# Substitutions in a minibinder against acylphosphatase

The target is acylphosphatase from an Acidobacteriota bacterium.

Target sequence: MVARRFLITGQVQEVGYRFFVLRAAARHQVLGTVTNHPDGSVEVIAEGDRQAMADFKNDLATGPMMAEVTDIDETDIPVTGLFRDFRVDH

Starting binder sequence: GPPPPAPDEEIRAEPPSDEELYRDFPGLRDRTPEELLRYGRAGRALLNLLETREFLRGRIVTARLLADFRRWYARVKAEMDAAVRAQ

Computed backbone of the complex, before any changes:
């Protein structure tokens, strides 16, 4: 099990990107949260299997048809084991 | 009627029906994804919304998530209405 923080920038708010992330997390069995930041970026905190995390990251970079992801800043973080599902945070 | 569920209460998702969808988005029944893209950002948002609606159908989710989806749905409707008027 690994944990990551992703900070996603680009045209990623107001296009349903957080719901796309929810669908991707379900597909890859990743737990955590997704949150919009006031500066227009999207933050994802994720815990899951190493291969699942890699596949999940590829989906984040692609995004839904309407998003334009310009950058993803990825940080290794300590696994907490505290997430029971994946949630959209508001 | 009964009180609304608490935000963290888990419920079976019942997103808008096809009937509600076609009422809120006139002409959607007859449009292809390529035709929707001609409405720019609004059309792209609608395509993502349609995929999310199918994903949510029948899943056990929190009431808060469904409320968030309904707010997004309303915003997409307003954006599509404006985009249609602009043509």
């Amino acid at each position: 099990m690994v944990a990551r923080r992703f900070l996603i920038t680009g045209q990623v708010q107001e296009v349903g990107y957080r719901f796309f992330v929810l669908r991707a997390a379900a597909r890859h069995q990743v737990l955590g949260t997704v949150t919009n930041h006031p500066d227009g970026s999207v933050e994802v905190i994720a815990e899951g299997d190493r291969q699942a995390m890699a596949d999940f990251k590829n989906d984040l970079a692609t995004g839904p048809m309407m998003a334009e992801v310009t950058d993803i800043d990825e940080t290794d973080i300590p696994v907490t084991g505290l997430f029971r599902d994946f949630r959209v945070d508001h | 009627g009964p009180p609304p569920p608490a935000p963290d209460e888990e419920i079976r998702a019942e997103p808008p029906s096809d009937e509600e969808l076609y009422r809120d988005f006139p002409g959607l029944r007859d449009r292809t994804p390529e035709e929707l893209l001609r409405y720019g950002r609004a059309g792209r948002a609608l395509l993502n919304l349609l995929e999310t609606r199918e994903f949510l159908r029948g899943r056990i989710v929190t009431a808060r998530l469904l409320a968030d989806f309904r707010r997004w749905y309303a915003r997409v409707k307003a954006e599509m209405d404006a985009a249609v008027r602009a043509q």

All structures and effects on binding described here are computed predictions, not laboratory measurements.

## Mutant 1

Q: In the starting binder, our first reference, Glu51 on helix 3 forms a salt bridge with target Arg23, and Leu65 on helix 4 rests against target Phe19 and Val88. What do p.Glu51Asp and p.Leu65Lys do?

A: The pair is expected to hurt greatly, so the reference stays. No reliable binding pose emerges. Aspartate may be too short for the bridge, and lysine probably brings charge into a nonpolar contact.

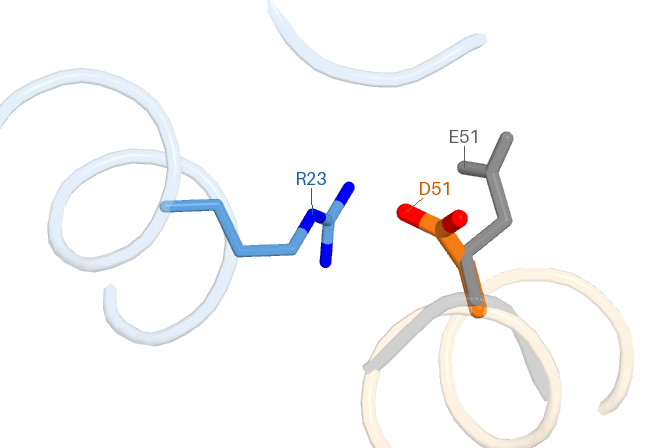
The p.Glu51Asp substitution near target Arg23, overlaid on the reference pose, with the old side chain gray, the new one orange and target residues blue. In every panel, a dashed line is a polar contact in that particular model; a bond that most other predictions lack is treated as absent in the text.

## Mutant 2

Q: Binder Phe55 on helix 3 covers target Leu22, Arg23 and Ala26, while binder Phe69 on helix 4 meets target Phe19. How do p.Phe55Met and p.Phe69Tyr fare?

A: They are expected to hurt. The binder's placement becomes uncertain. Flexible methionine may cover the target helix less well than a ring, or tyrosine's hydroxyl may be costly to bury.

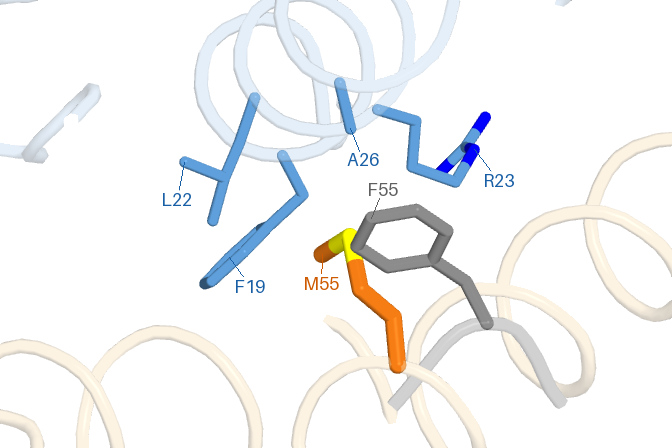
The p.Phe55Met substitution with target Phe19, Leu22, Arg23 and Ala26.

## Mutant 3

Q: Binder Arg41 on helix 3 grazes target Gln11 and Val15, and binder Asp68 on helix 4 hydrogen-bonds to target His90. What follows from p.Arg41Phe and p.Asp68Gln?

A: This mutant is expected to hurt binding. Without a dependable pose the cause is unclear, though losing the carboxylate could weaken polar pairing.

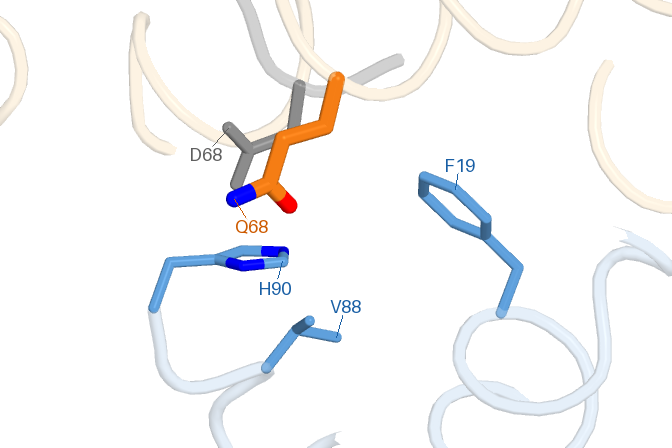
The p.Asp68Gln substitution beside target Phe19, Val88 and His90.

## Mutant 4

Q: On binder helix 4, Arg71 has no lasting target contact, and Trp72 lies against target Gly16 and Phe19. What about p.Arg71Glu with p.Trp72Met?

A: Together they are expected to help, and this mutant becomes the reference. Met72 retains the contact with target Phe19, while Glu71 finds no partner. A slimmer nonpolar side chain may settle more easily here, although the charge reversal could also contribute.

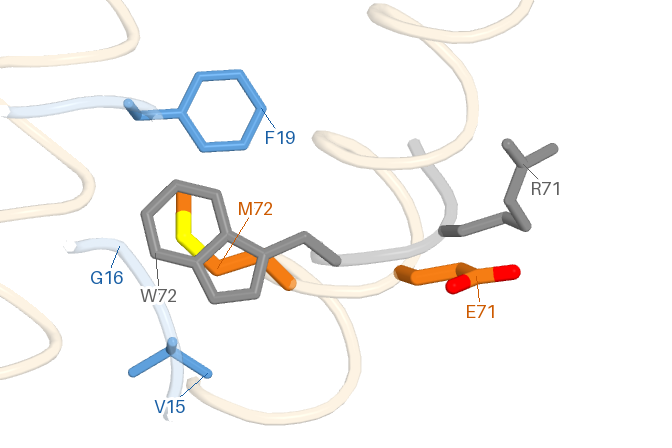
The p.Trp72Met and p.Arg71Glu substitutions with target Val15, Gly16 and Phe19.

## Mutant 5

Q: Binder Phe55 touches target Leu22, Arg23 and Ala26, and binder Leu65 touches target Phe19 and Val88. What is the effect of p.Phe55Asp and p.Leu65Arg?

A: They are expected to hurt severely. No convincing complex is predicted. Both substitutions put charges against largely nonpolar surfaces, where shedding water probably costs more than the contact repays.

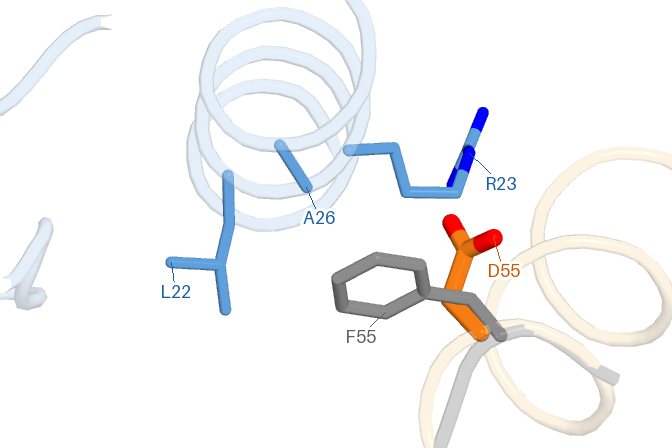
The p.Phe55Asp substitution, overlaid on the reference pose, with target Leu22, Arg23 and Ala26.

## Mutant 6

Q: Binder Asn48 on helix 3 hydrogen-bonds to target Arg23 and the Gly16 backbone, and touches target Pro64. How does p.Asn48Arg fare alongside p.Phe55Thr, which replaces the ring over target Leu22, Arg23 and Ala26?

A: The combination is expected to hurt greatly. The pose is unresolved. Arg48 might repel target Arg23, and threonine is probably too small to replace the ring.

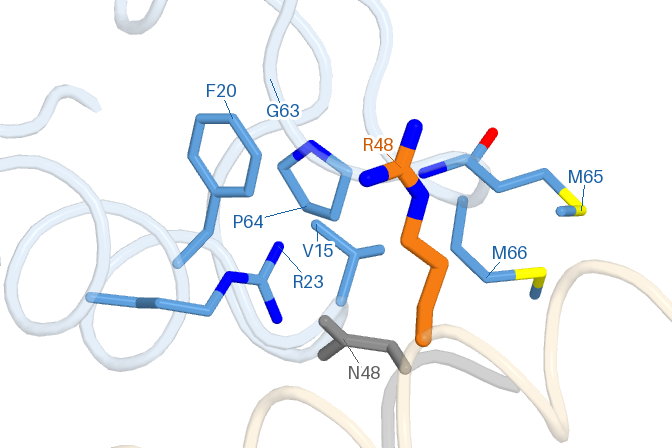
The p.Asn48Arg substitution among target residues including Phe20, Arg23, Pro64 and Met66.

## Mutant 7

Q: Binder Asp30 sits in a loop without steady target contact, while Asn48 still engages target Gly16, Arg23 and Pro64. What do p.Asp30Arg and p.Asn48Phe do?

A: They are expected to help, and both join the reference. Phe48 nestles among target Gly16, Phe19, Phe20, Pro64 and Met66, whereas Arg30 has no stable partner. Filling this mostly nonpolar pocket plausibly outweighs the lost hydrogen bonds, though neither substitution is tested alone.

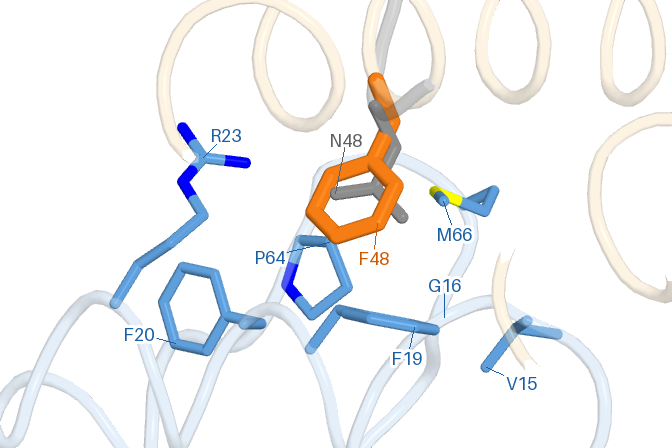
The p.Asn48Phe substitution among target residues including Gly16, Phe19, Phe20, Pro64 and Met66.

## Mutant 8

Q: On binder helix 3, Arg44 leans on target Met65, and Leu56 only brushes target Phe19. What comes of p.Arg44Lys and p.Leu56Gln?

A: This pair is expected to hurt badly. Lys44 still meets target Met65 and Gln56 contacts target Phe19, but the binder shifts. Among other changes, binder Phe48 loses target Gly16 and Phe19, and binder Arg64 approaches target Arg18. Poorer pocket filling and repulsion between these arginines may explain the loss.

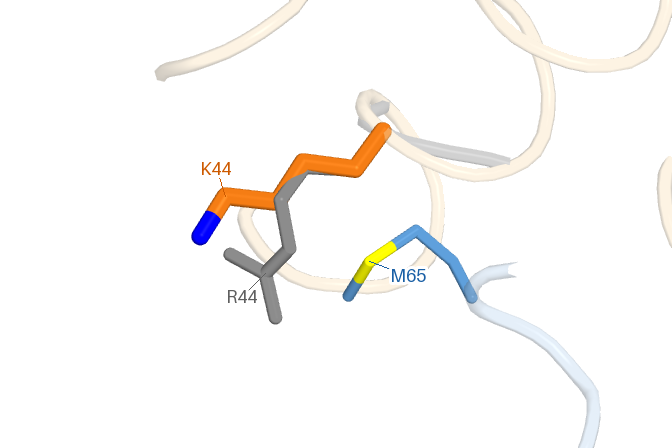
The p.Arg44Lys substitution beside target Met65, with the old binder overlaid on the new pose.

## Mutant 9

Q: Binder Thr52 on helix 3 touches target Phe19 and hydrogen-bonds to target Arg23. Binder Leu66 on helix 4 has no regular target contact. How do p.Thr52Asn and p.Leu66Val fare?

A: They are expected to hurt greatly. The binder cannot be placed reliably. Asparagine may fail to mimic threonine's compact pairing of methyl and hydroxyl, while valine could destabilize the helix.

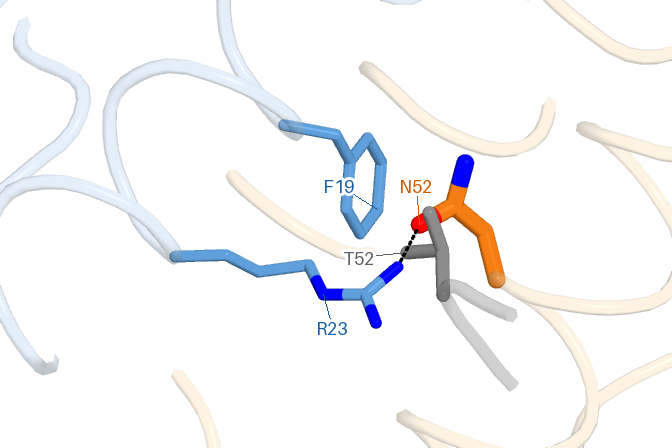
The p.Thr52Asn substitution with target Phe19 and Arg23.

## Mutant 10

Q: Binder Phe48 occupies the pocket of target Gly16, Phe19, Phe20, Pro64 and Met66, and binder Leu56 skims target Phe19. What about p.Phe48Ile with p.Leu56Trp?

A: This mutant is expected to hurt binding severely. It yields no trustworthy pose. Branched isoleucine may fill the pocket poorly, and tryptophan may crowd the interface.

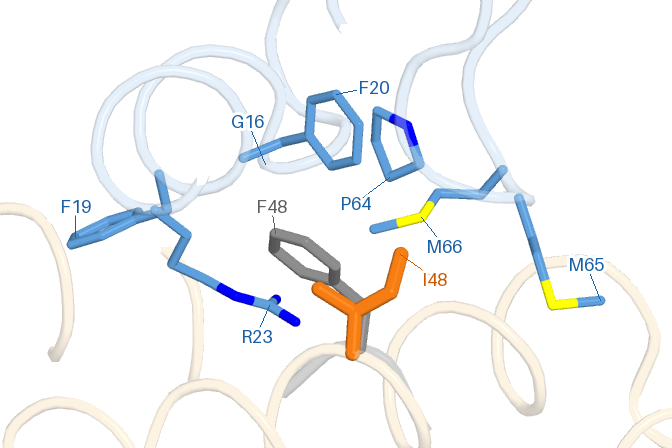
The p.Phe48Ile substitution, overlaid on the reference pose, near target Phe19, Phe20, Pro64 and Met66.

## Mutant 11

Q: Binder Phe48 fills the same pocket, and Arg64 on binder helix 4 rests against target His90. What follows from p.Phe48Met and p.Arg64Glu?

A: They are expected to hurt greatly. Glu64 gains a salt bridge with target Arg18, but Met48 retains only target Pro64. The pose moves, and binder Thr52 loses its hydrogen bond to target Arg23. The new bridge probably cannot repay the emptier pocket.

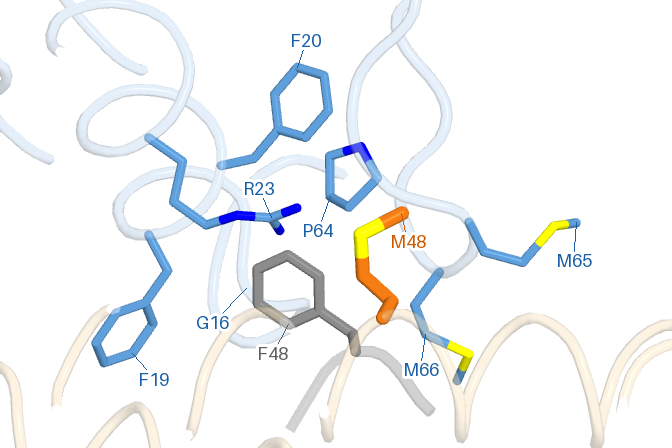
The p.Phe48Met substitution among target residues including Phe19, Phe20, Arg23 and Pro64.

## Mutant 12

Q: With binder Phe48 in its pocket and binder Met72 against target Phe19, what do p.Phe48Tyr and p.Met72Leu do?

A: The pair is expected to hurt. Tyr48 hydrogen-bonds to the backbone of target Gly16 and Phe20 but loses target Phe19 and Met66. Leu72 lies against target Val15 and Gly16. Satisfying the hydroxyl may draw the ring away from better nonpolar contacts.

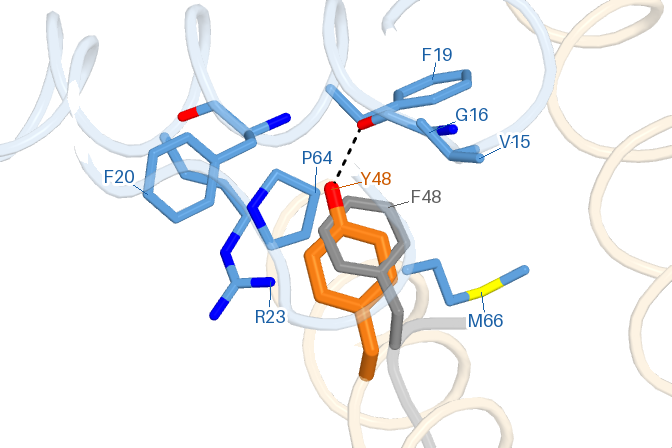
The p.Phe48Tyr substitution near target Gly16, Phe19, Phe20 and Met66.

## Mutant 13

Q: Binder Leu37 on helix 2 contacts target Met65, and binder Phe55 spans target Leu22, Arg23 and Ala26. How do p.Leu37Met and p.Phe55Leu fare?

A: They are expected to hurt badly. No clear binding mode remains, although both residues stay nonpolar. As in the other mutants at position 55, losing the broad ring may matter, but Met37 could share the blame.

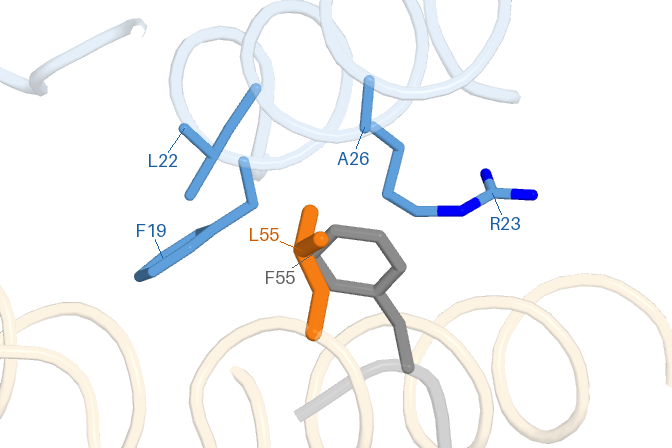
The p.Phe55Leu substitution with target Phe19, Leu22, Arg23 and Ala26.

## Mutant 14

Q: Neither Ala6, in a binder loop, nor Tyr73, on binder helix 4, consistently touches the target. What is the effect of p.Ala6Gly and p.Tyr73Met?

A: They are expected to help, giving a new reference. Neither new residue holds a target contact, yet binder Phe48 now also meets target Arg23, and binder Leu56 settles against target Phe19. A subtle adjustment within the binder is possible, but the contacts do not reveal how.

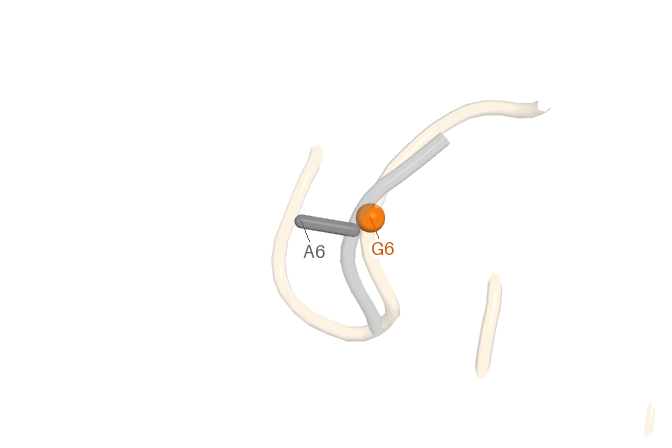
The p.Ala6Gly substitution, with the old binder overlaid on the new pose and no target residue near enough to draw.

## Mutant 15

Q: Binder Phe48 now touches target Gly16, Phe19, Phe20, Arg23, Pro64 and Met66, while binder Arg64 meets target His90. What comes of p.Phe48Tyr with p.Arg64Ser?

A: This combination is expected to hurt greatly. Ser64 keeps target His90 and hydrogen-bonds to target Arg18. Tyr48 again bonds to the target backbone, but its packing shrinks to target Gly16 and Pro64. Added hydrogen bonds seem a poor exchange for a well-seated ring.

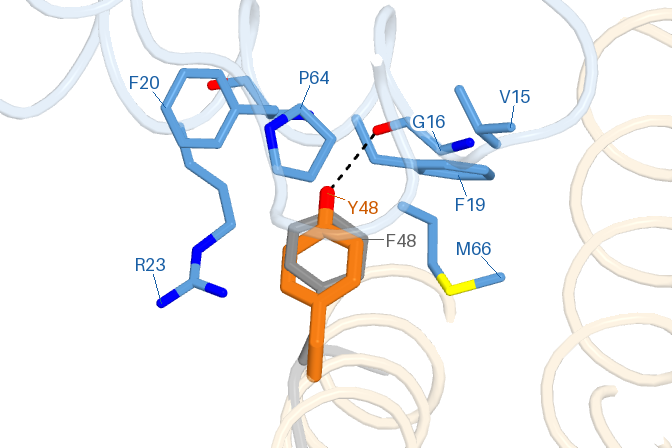
The p.Phe48Tyr substitution among target residues including Gly16, Phe20, Arg23 and Pro64.

## Mutant 16

Q: Glu10, on the binder's first strand, forms a salt bridge with target Arg87, and binder Arg64 touches target His90. What do p.Glu10Leu and p.Arg64Gln do?

A: They are expected to hurt, so the reference stands. Gln64 preserves the contact with target His90, while Leu10 has no steady partner. The lost salt bridge is a plausible cause, though Gln64 may contribute.

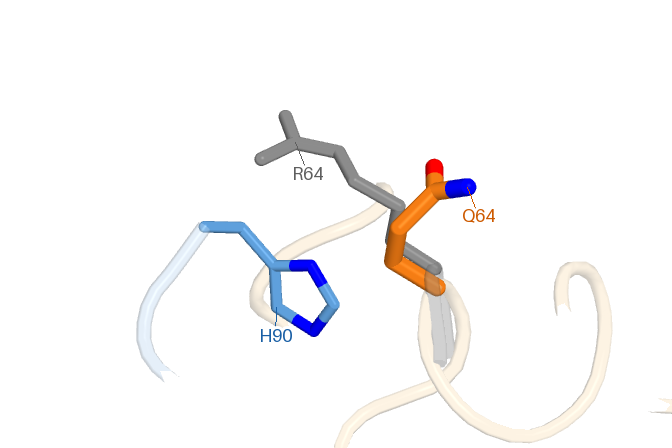
The p.Arg64Gln substitution beside target His90.

## What the predictions favor

The best design is mutant 14, predicted to bind far better than the start. It carries p.Ala6Gly, p.Asp30Arg, p.Asn48Phe, p.Arg71Glu, p.Trp72Met and p.Tyr73Met, and its interface is modelled with confidence.

Final binder sequence: GPPPPGPDEEIRAEPPSDEELYRDFPGLRRRTPEELLRYGRAGRALLFLLETREFLRGRIVTARLLADFREMMARVKAEMDAAVRAQ

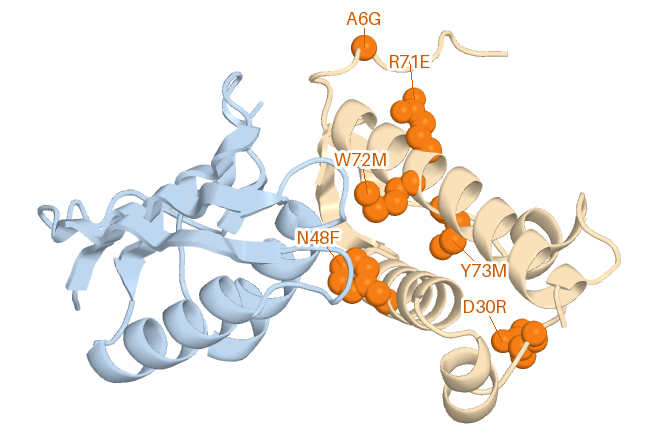
The final complex, with the target pale blue, the binder pale orange and side chains that differ from the start as orange spheres.

The predictions favor a nonpolar core on binder helices 3 and 4, although paired substitutions leave each position's role an inference. Phenylalanine is preferred at position 48, in the pocket around target Phe20 and Pro64, and at 55, over target Leu22, Arg23 and Ala26. Binder Thr52, Leu56, Leu65 and Phe69 surround target Phe19. Flexible binder Met72 ends up against target Glu14, Val15 and Gly16.

Polar contacts complete the modelled interface. Binder Glu51 and Thr52 hold target Arg23, while binder Glu10 and Asp68 form salt bridges with target Arg87 and Arg18, respectively.

The predictions argue against charges at binder positions 48, 55 and 65, against replacing Phe48 or Phe55 with aliphatic side chains, and against giving up pocket packing for extra hydrogen bonds.